Shaping an antibody Fv against a Bacillus cereus immunoglobulin-like domain

The starting design was an antibody Fv that lay across the strands and loops of its target, an immunoglobulin-like domain-containing protein from Bacillus cereus, possibly represented here by a single domain. All structures and outcomes below were computed, and none was tested experimentally.

Target sequence: EVVASKGTQELKRVTVNVKESEEPNYILTAKDYTIGDLYIEGEYDPIATKVVLYVEGVAVKNSSLNPTDYTYQVAAESHVTNKNQKVEVVASKGTQELKRITVNVK

Starting design: VH: QVQLVESGPEMRKPGESLKISCKTSGYSSNYLFIAWVRQLPGKGLQWMGIIYSLISLIRYHPSVQGHVTMSTDSSLTTAYLQWSSLKASDTGIYYCARPVVDEKYPHISYSWGQGTLVTVSS VL: DIQLTQSPDSLAVSLGERATINCKSSQSLLGFFSGDNRLAWYQHKSGQPPKLLFFWASTRASGVSDRFSGSGSGTDFTLTIDNLQAEDVALYYCQHYDIMSSNFGQGTKLEIK

Modelled complex:
Amino acid sequence: EVVASKGTQELKRVTVNVKESEEPNYILTAKDYTIGDLYIEGEYDPIATKVVLYVEGVAVKNSSLNPTDYTYQVAAESHVTNKNQKVEVVASKGTQELKRITVNVK
Amino acid sequence: QVQLVESGPEMRKPGESLKISCKTSGYSSNYLFIAWVRQLPGKGLQWMGIIYSLISLIRYHPSVQGHVTMSTDSSLTTAYLQWSSLKASDTGIYYCARPVVDEKYPHISYSWGQGTLVTVSS
Amino acid sequence: DIQLTQSPDSLAVSLGERATINCKSSQSLLGFFSGDNRLAWYQHKSGQPPKLLFFWASTRASGVSDRFSGSGSGTDFTLTIDNLQAEDVALYYCQHYDIMSSNFGQGTKLEIK
């Protein structure tokens, strides 16, 4: 792969074998969610300060977190109403997104 | 693939110091997340504690707190377990282990080192 | 501090028969919000690292024979090995785990009668 560019960042490029540091694989899980259940539930990484429910790409609800055992729940019944919705949970440290996963909806 | 390679077997006398190591590879070196588990002769597995560098946290099982020290190197690729004064009762096999974090089996399963035999005898 | 007590401490079972190992926790192992039982079972043979058999009490780990089963909830858990084989001779441990702490039961030695 060859890139010609302007500026110091893009002046010259050779094929790069990328071995730079990877993002940590932060802990974030979500149990399968059945339409009609009250909550989406799971586990979160101790570094995270919040876990937020997204539906169709929009933040809709913050989770309750238990910092003793790092489990969370988020009210989902009124937000997740059919199996075809794109449902995600996102863990963050302050404003920094750490990890985003898809919730399997049944 | 995550691999954990522990330092070789050690022989010591009571009262001597010792530092054993667990070198990690096959994942990012930005942090360490390492538990220590030991098996003493005639006894079962004993979880000793855990170090998680991303939150600067070290937690010891009460049975070993004050007796051992967990630490890391500055590059965050090697975890250490260390005694300032060994006892004969420390003789055993010491495993380092990393919680495996994935979407299906987060932190529940460990990737294990091969174990370090520590022998403490007069 | 969660304590796990296994019974029996040792067990001798004839080939082809069923082995049953119990684990009792001093506190519920259910995750506060998640409601999953945070209990694992391990097999440990001399000279090898421990091998995970079950997590969440009853979820079989990859590569574990269907002769093994895990059951129970809260504070009382059971590992069952049907059709016992010679290769099943080992020490067996229950383990409580969360992200930042763990404890093992004292272990159960399984032998062929």

Residues were numbered sequentially along each chain. The heavy-chain loops met the target between Glu22 and Thr29 and from Asp45 to Ile47. The first light-chain loop, CDR-L1, covered much of the target stretch from Ser64 to Gln73 and reached Lys31, Gly42 and Glu43, while light-chain Ile99 and Met100 rested on target Pro46 and Tyr70.

The first mutant combined heavy-chain Y31D with light-chain R38V. The tyrosine had leaned on target Pro24, and the arginine had formed salt bridges with target Glu43 and Asp69. The pair was expected to hurt badly, and no reliable pose emerged. Losing a ring against proline and a positive charge beside two acids could each have contributed.

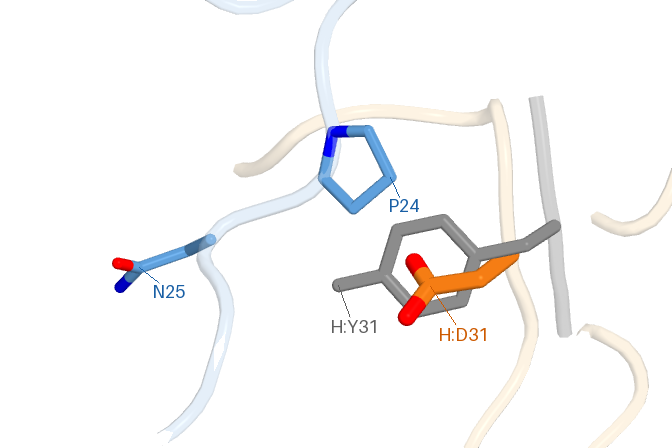
Heavy-chain Y31D near target Pro24 and Asn25, with the old side chain gray, the new one orange and target residues blue. Throughout, dashed lines are the polar contacts of just the one model drawn; the discussion ignores those that don't recur across predictions.

Heavy-chain Y31F altered the same Pro24 contact, alongside light-chain S34N, whose serine had touched target Gly42 and Thr71 and made a backbone hydrogen bond to Lys31. Little change was expected, and the start remained the incumbent. The phenylalanine kept Pro24, but the asparagine found no steady partner in a shifted pose. New contacts, including light-chain Phe32 with target Lys31 and Glu41, may have offset the losses.

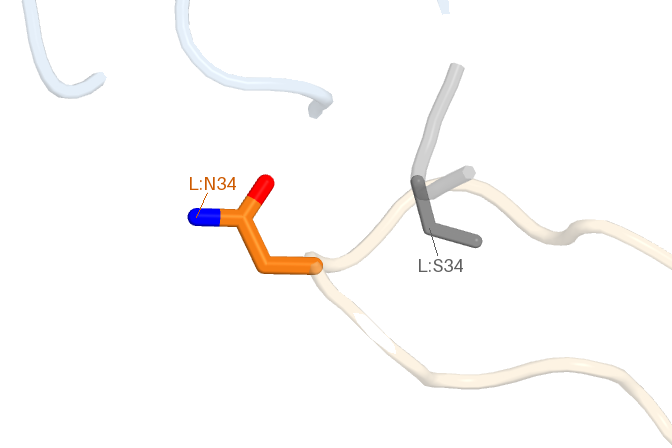
Light-chain S34N, with the old binder overlaid on the new pose and no target residue near enough to draw.

Next, light-chain S34P replaced that serine while heavy-chain V101L enlarged a CDR-H3 residue lying against target Ile27. This mutant was expected to hurt. The pose moved, leaving the leucine just brushing target Asn25 and the proline grazing Glu41 and Gln73. Proline restricts the backbone and lacks an amide hydrogen, which may have disturbed CDR-L1, though the leucine could have shared the blame.

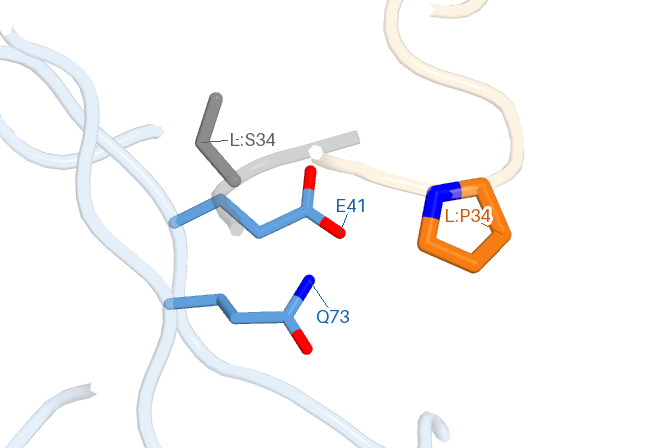
Light-chain S34P near target Glu41 and Gln73, with the old binder overlaid on the new pose.

Heavy-chain S28G removed a CDR-H1 side chain that had touched target Glu22. It was expected to help, and this mutant became the incumbent. The glycine scarcely reached target Asn25, but heavy-chain Tyr27 now lay against that residue and heavy-chain Tyr31 hydrogen-bonded to its backbone. Glycine's flexibility probably let its neighbors settle.

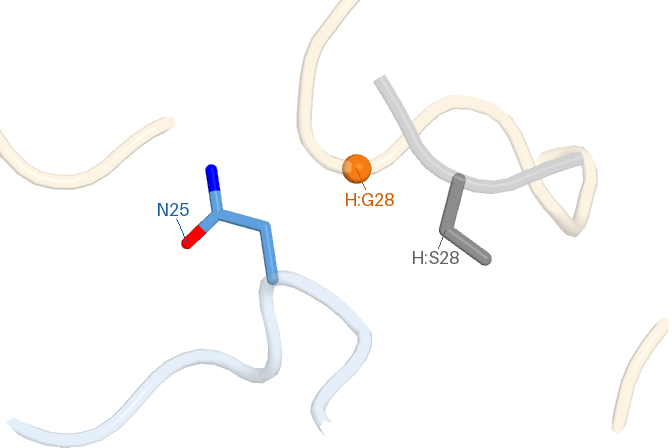
Heavy-chain S28G near target Asn25, with the old binder overlaid on the new pose.

On that background, light-chain G31R and G35L replaced two glycines, the first skimming target Asp69 and Thr71, the second Lys31. Together they were expected to hurt. The arginine gained a salt bridge to target Glu43, while the leucine held nothing steadily. Light-chain Arg38 lost its bridge to target Asp69, and light-chain Ser34 its bond to target Lys31, suggesting that the added bulk displaced existing interactions.

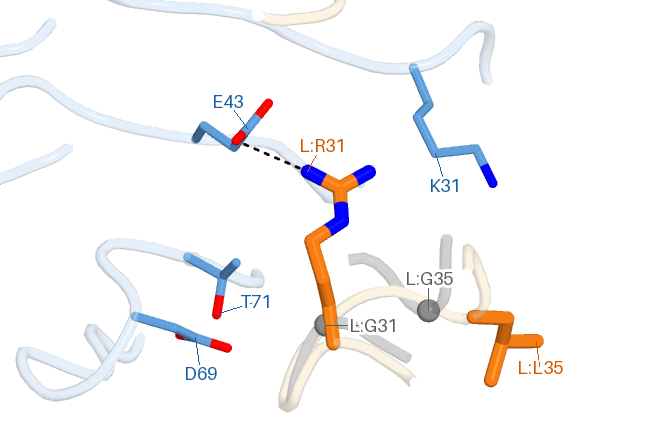
Light-chain G31R and G35L with target Lys31, Glu43, Asp69 and Thr71.

Heavy-chain L54R put a charge in CDR-H2 where leucine had rested on target Ile47. The mutation was expected to hurt. Arginine kept Ile47 and added target Tyr26 and a hydrogen bond to the Asn25 backbone, yet heavy-chain Tyr27, Pro106 and Ile108 each lost a contact. Accommodating the long side chain apparently cost more elsewhere than it earned locally.

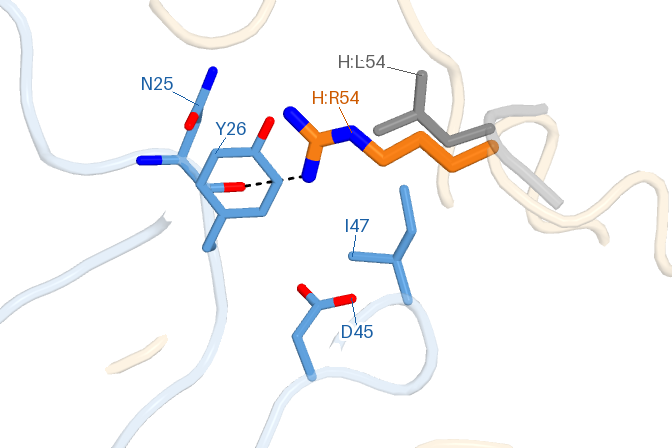
Heavy-chain L54R with target Asn25, Tyr26, Asp45 and Ile47.

Heavy-chain L54A shortened the same leucine, and heavy-chain V101P replaced a valine then touching target Ile27 and Thr29. The expectation was that these would hurt. Alanine hardly reached Ile47, and proline met target Asn25 instead of the valine's partners. Thinner hydrophobic packing at either site was a plausible cause.

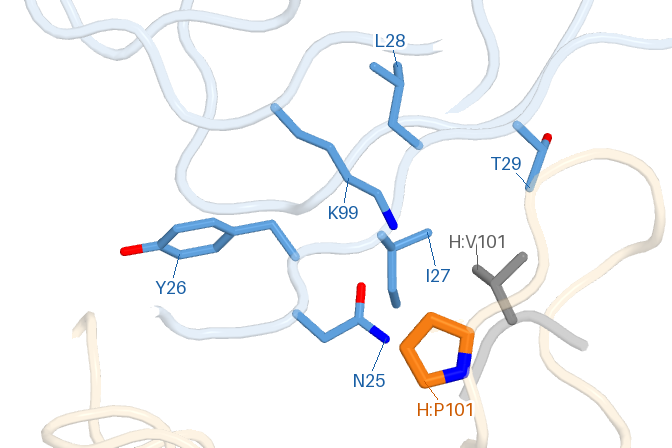
Heavy-chain V101P with target Asn25 through Thr29 and Lys99.

Light-chain F32L exchanged a phenylalanine that had lain against target Asn66 and made a backbone hydrogen bond to Asp69. On its own, it was expected to hurt. Leucine kept no stable contact, and light-chain Phe33 and Ser34 lost their backbone hydrogen bonds to the target. The ring seemed to help seat this whole stretch of loop.

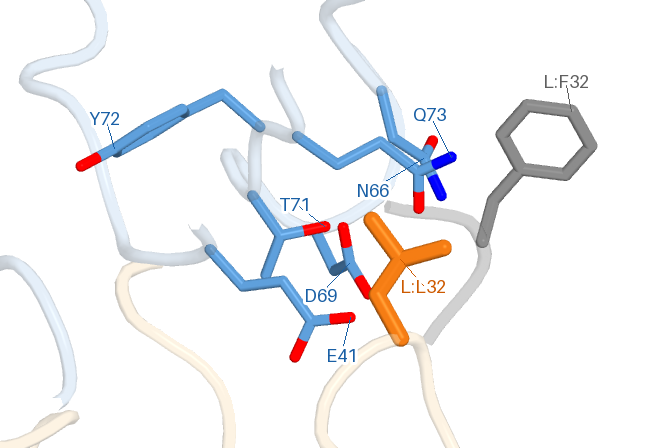
Light-chain F32L with target residues including Asn66, Asp69 and Thr71.

Heavy-chain Y52R came with light-chain G35K. The tyrosine had hydrogen-bonded to target Asp45 and touched Pro46, whereas the glycine had only grazed Lys31. Expected to help, both mutations joined S28G in the incumbent. In a shifted pose, the arginine lay against target Ile27 and formed a salt bridge with Asp45, and the lysine paired with Glu41. Matching these acids with positive charges likely contributed, although neither mutation was tried alone.

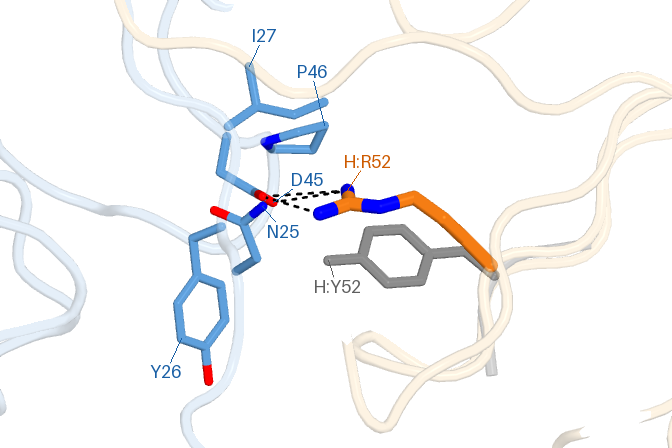
Heavy-chain Y52R with target residues including Ile27, Asp45 and Pro46, the old binder overlaid on the new pose.

Heavy-chain R52V then replaced the arginine at target Ile27 and Asp45, while heavy-chain Y105H changed a residue in faint contact with target Thr29. This combination was expected to hurt. Neither new side chain engaged the target steadily, and the pose moved again. The result fitted a useful role for the arginine without isolating it.

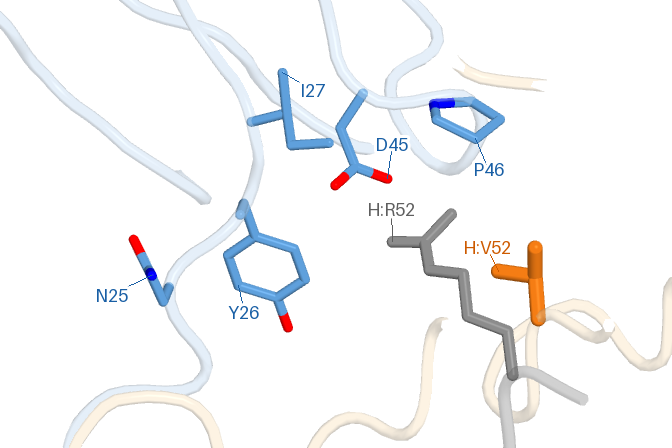
Heavy-chain R52V with target residues including Ile27, Asp45 and Pro46.

Light-chain G31S and S34A changed the glycine skimming target Asp69 and Thr71 and the serine at target Lys31, Gly42 and Thr71. They were expected neither to help nor to hurt, so the incumbent stayed. Despite a shift in pose, the new serine remained peripheral, and alanine retained Gly42 and the backbone bond to Lys31. The hydroxyl at position 34 therefore appeared dispensable.

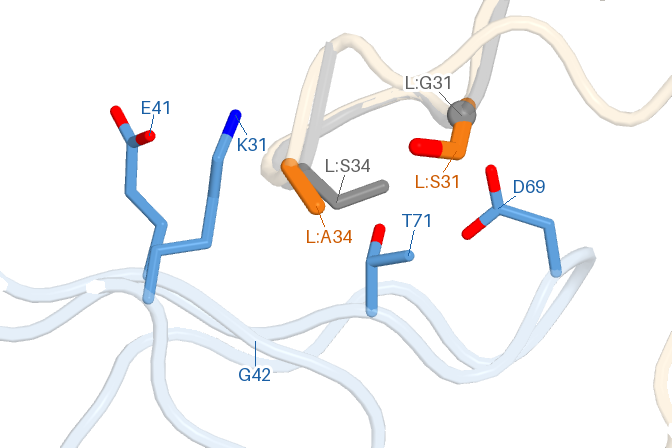
Light-chain S34A and G31S with target Lys31, Glu41, Gly42, Asp69 and Thr71, the old binder overlaid on the new pose.

Light-chain S34H placed a ring in that same site by target Lys31, Gly42 and Thr71. Histidine was expected to hurt. It touched all three residues and Glu43 as well, but the backbone bond to Lys31 disappeared and the pose shifted. The ring was probably too bulky to preserve the loop's fit.

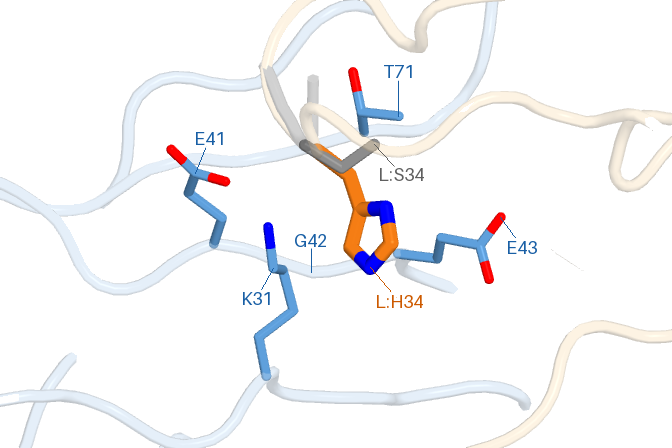
Light-chain S34H with target Lys31, Glu41, Gly42, Glu43 and Thr71.

Light-chain S34T added a methyl group to that serine, and light-chain F32Y added a hydroxyl to the residue contacting target Asn66 and Asp69. The two were expected to help and were carried forward. Tyrosine preserved the phenylalanine's contacts, and threonine kept the serine's while adding packing against target Lys31 and Glu41. A snugger fit may explain the gain, though the credit could not be divided. Light-chain Lys35 lost its bridge to target Glu41, so that pairing seemed inessential.

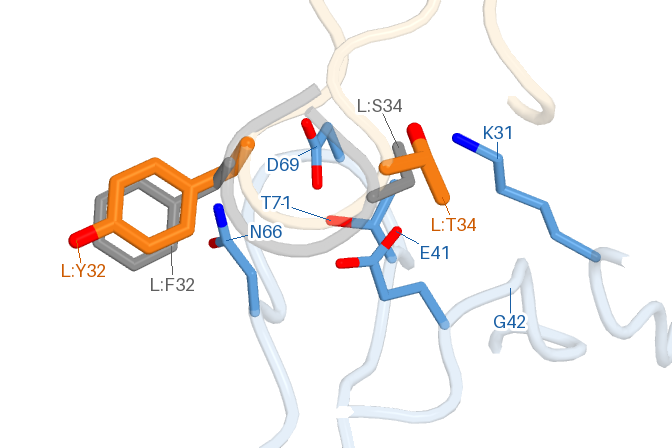
Light-chain S34T and F32Y with target Lys31, Glu41, Gly42, Asn66, Asp69 and Thr71.

Light-chain F33V was paired with light-chain D36Y. The phenylalanine had spanned target Ser64 to Asn66 and Thr71 to Gln73, and the aspartate had formed a salt bridge with target Lys31. This mutant was expected to hurt severely and could not be placed with confidence. Valine probably could not cover the ring's broad footprint, but the lost charge may also have mattered.

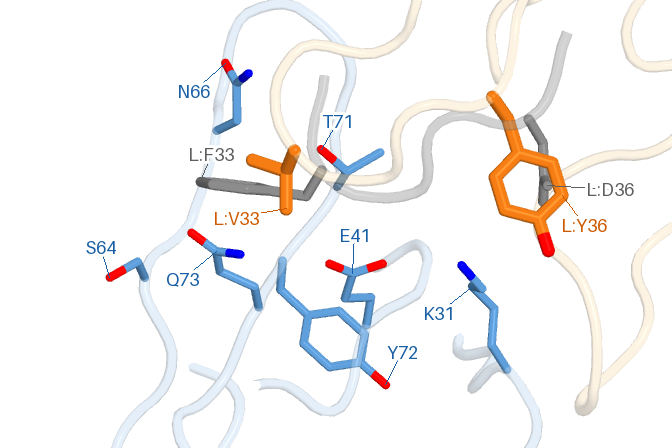
Light-chain F33V and D36Y with target residues including Lys31, Ser64, Asn66 and Thr71 through Gln73.

The best design overall carried heavy-chain S28G and Y52R with light-chain F32Y, S34T and G35K. Together these were expected to help greatly relative to the start, and the interface was predicted with confidence.

Final design: VH: QVQLVESGPEMRKPGESLKISCKTSGYGSNYLFIAWVRQLPGKGLQWMGIIRSLISLIRYHPSVQGHVTMSTDSSLTTAYLQWSSLKASDTGIYYCARPVVDEKYPHISYSWGQGTLVTVSS VL: DIQLTQSPDSLAVSLGERATINCKSSQSLLGYFTKDNRLAWYQHKSGQPPKLLFFWASTRASGVSDRFSGSGSGTDFTLTIDNLQAEDVALYYCQHYDIMSSNFGQGTKLEIK

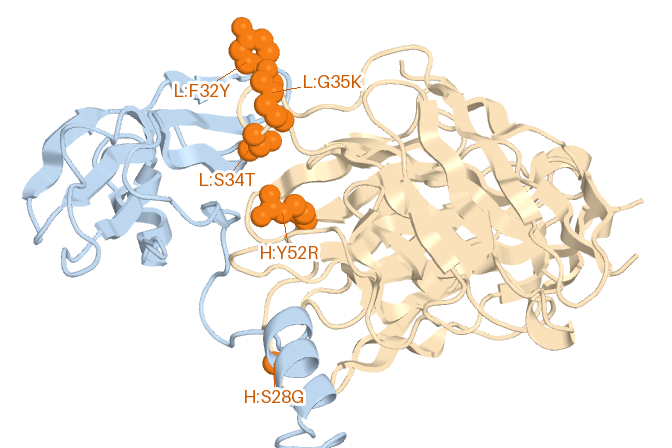
The final complex, with the target pale blue, the binder pale orange and side chains that differ from the start as orange spheres.

The predictions favored a binder anchored by CDR-L1: an aromatic ring at light-chain 32 against target Asn66, phenylalanine at 33 across the strands, and a small residue at 34, with threonine in the best combination. They also favored complementary charges, with heavy-chain Arg52 facing target Asp45, light-chain Arg38 facing Glu43 and Asp69, and light-chain Asp36 facing Lys31, although this evidence came from paired mutations. On the heavy chain, the preferred pattern was glycine at 28, a ring at 31 over target Pro24, and the moderate hydrophobic side chains of Leu54 and Val101 along target Pro24 to Ile27. The predictions argued against stripping out those rings or charges, putting histidine or proline at light-chain 34, and adding bulk that won a local contact at its neighbors' expense.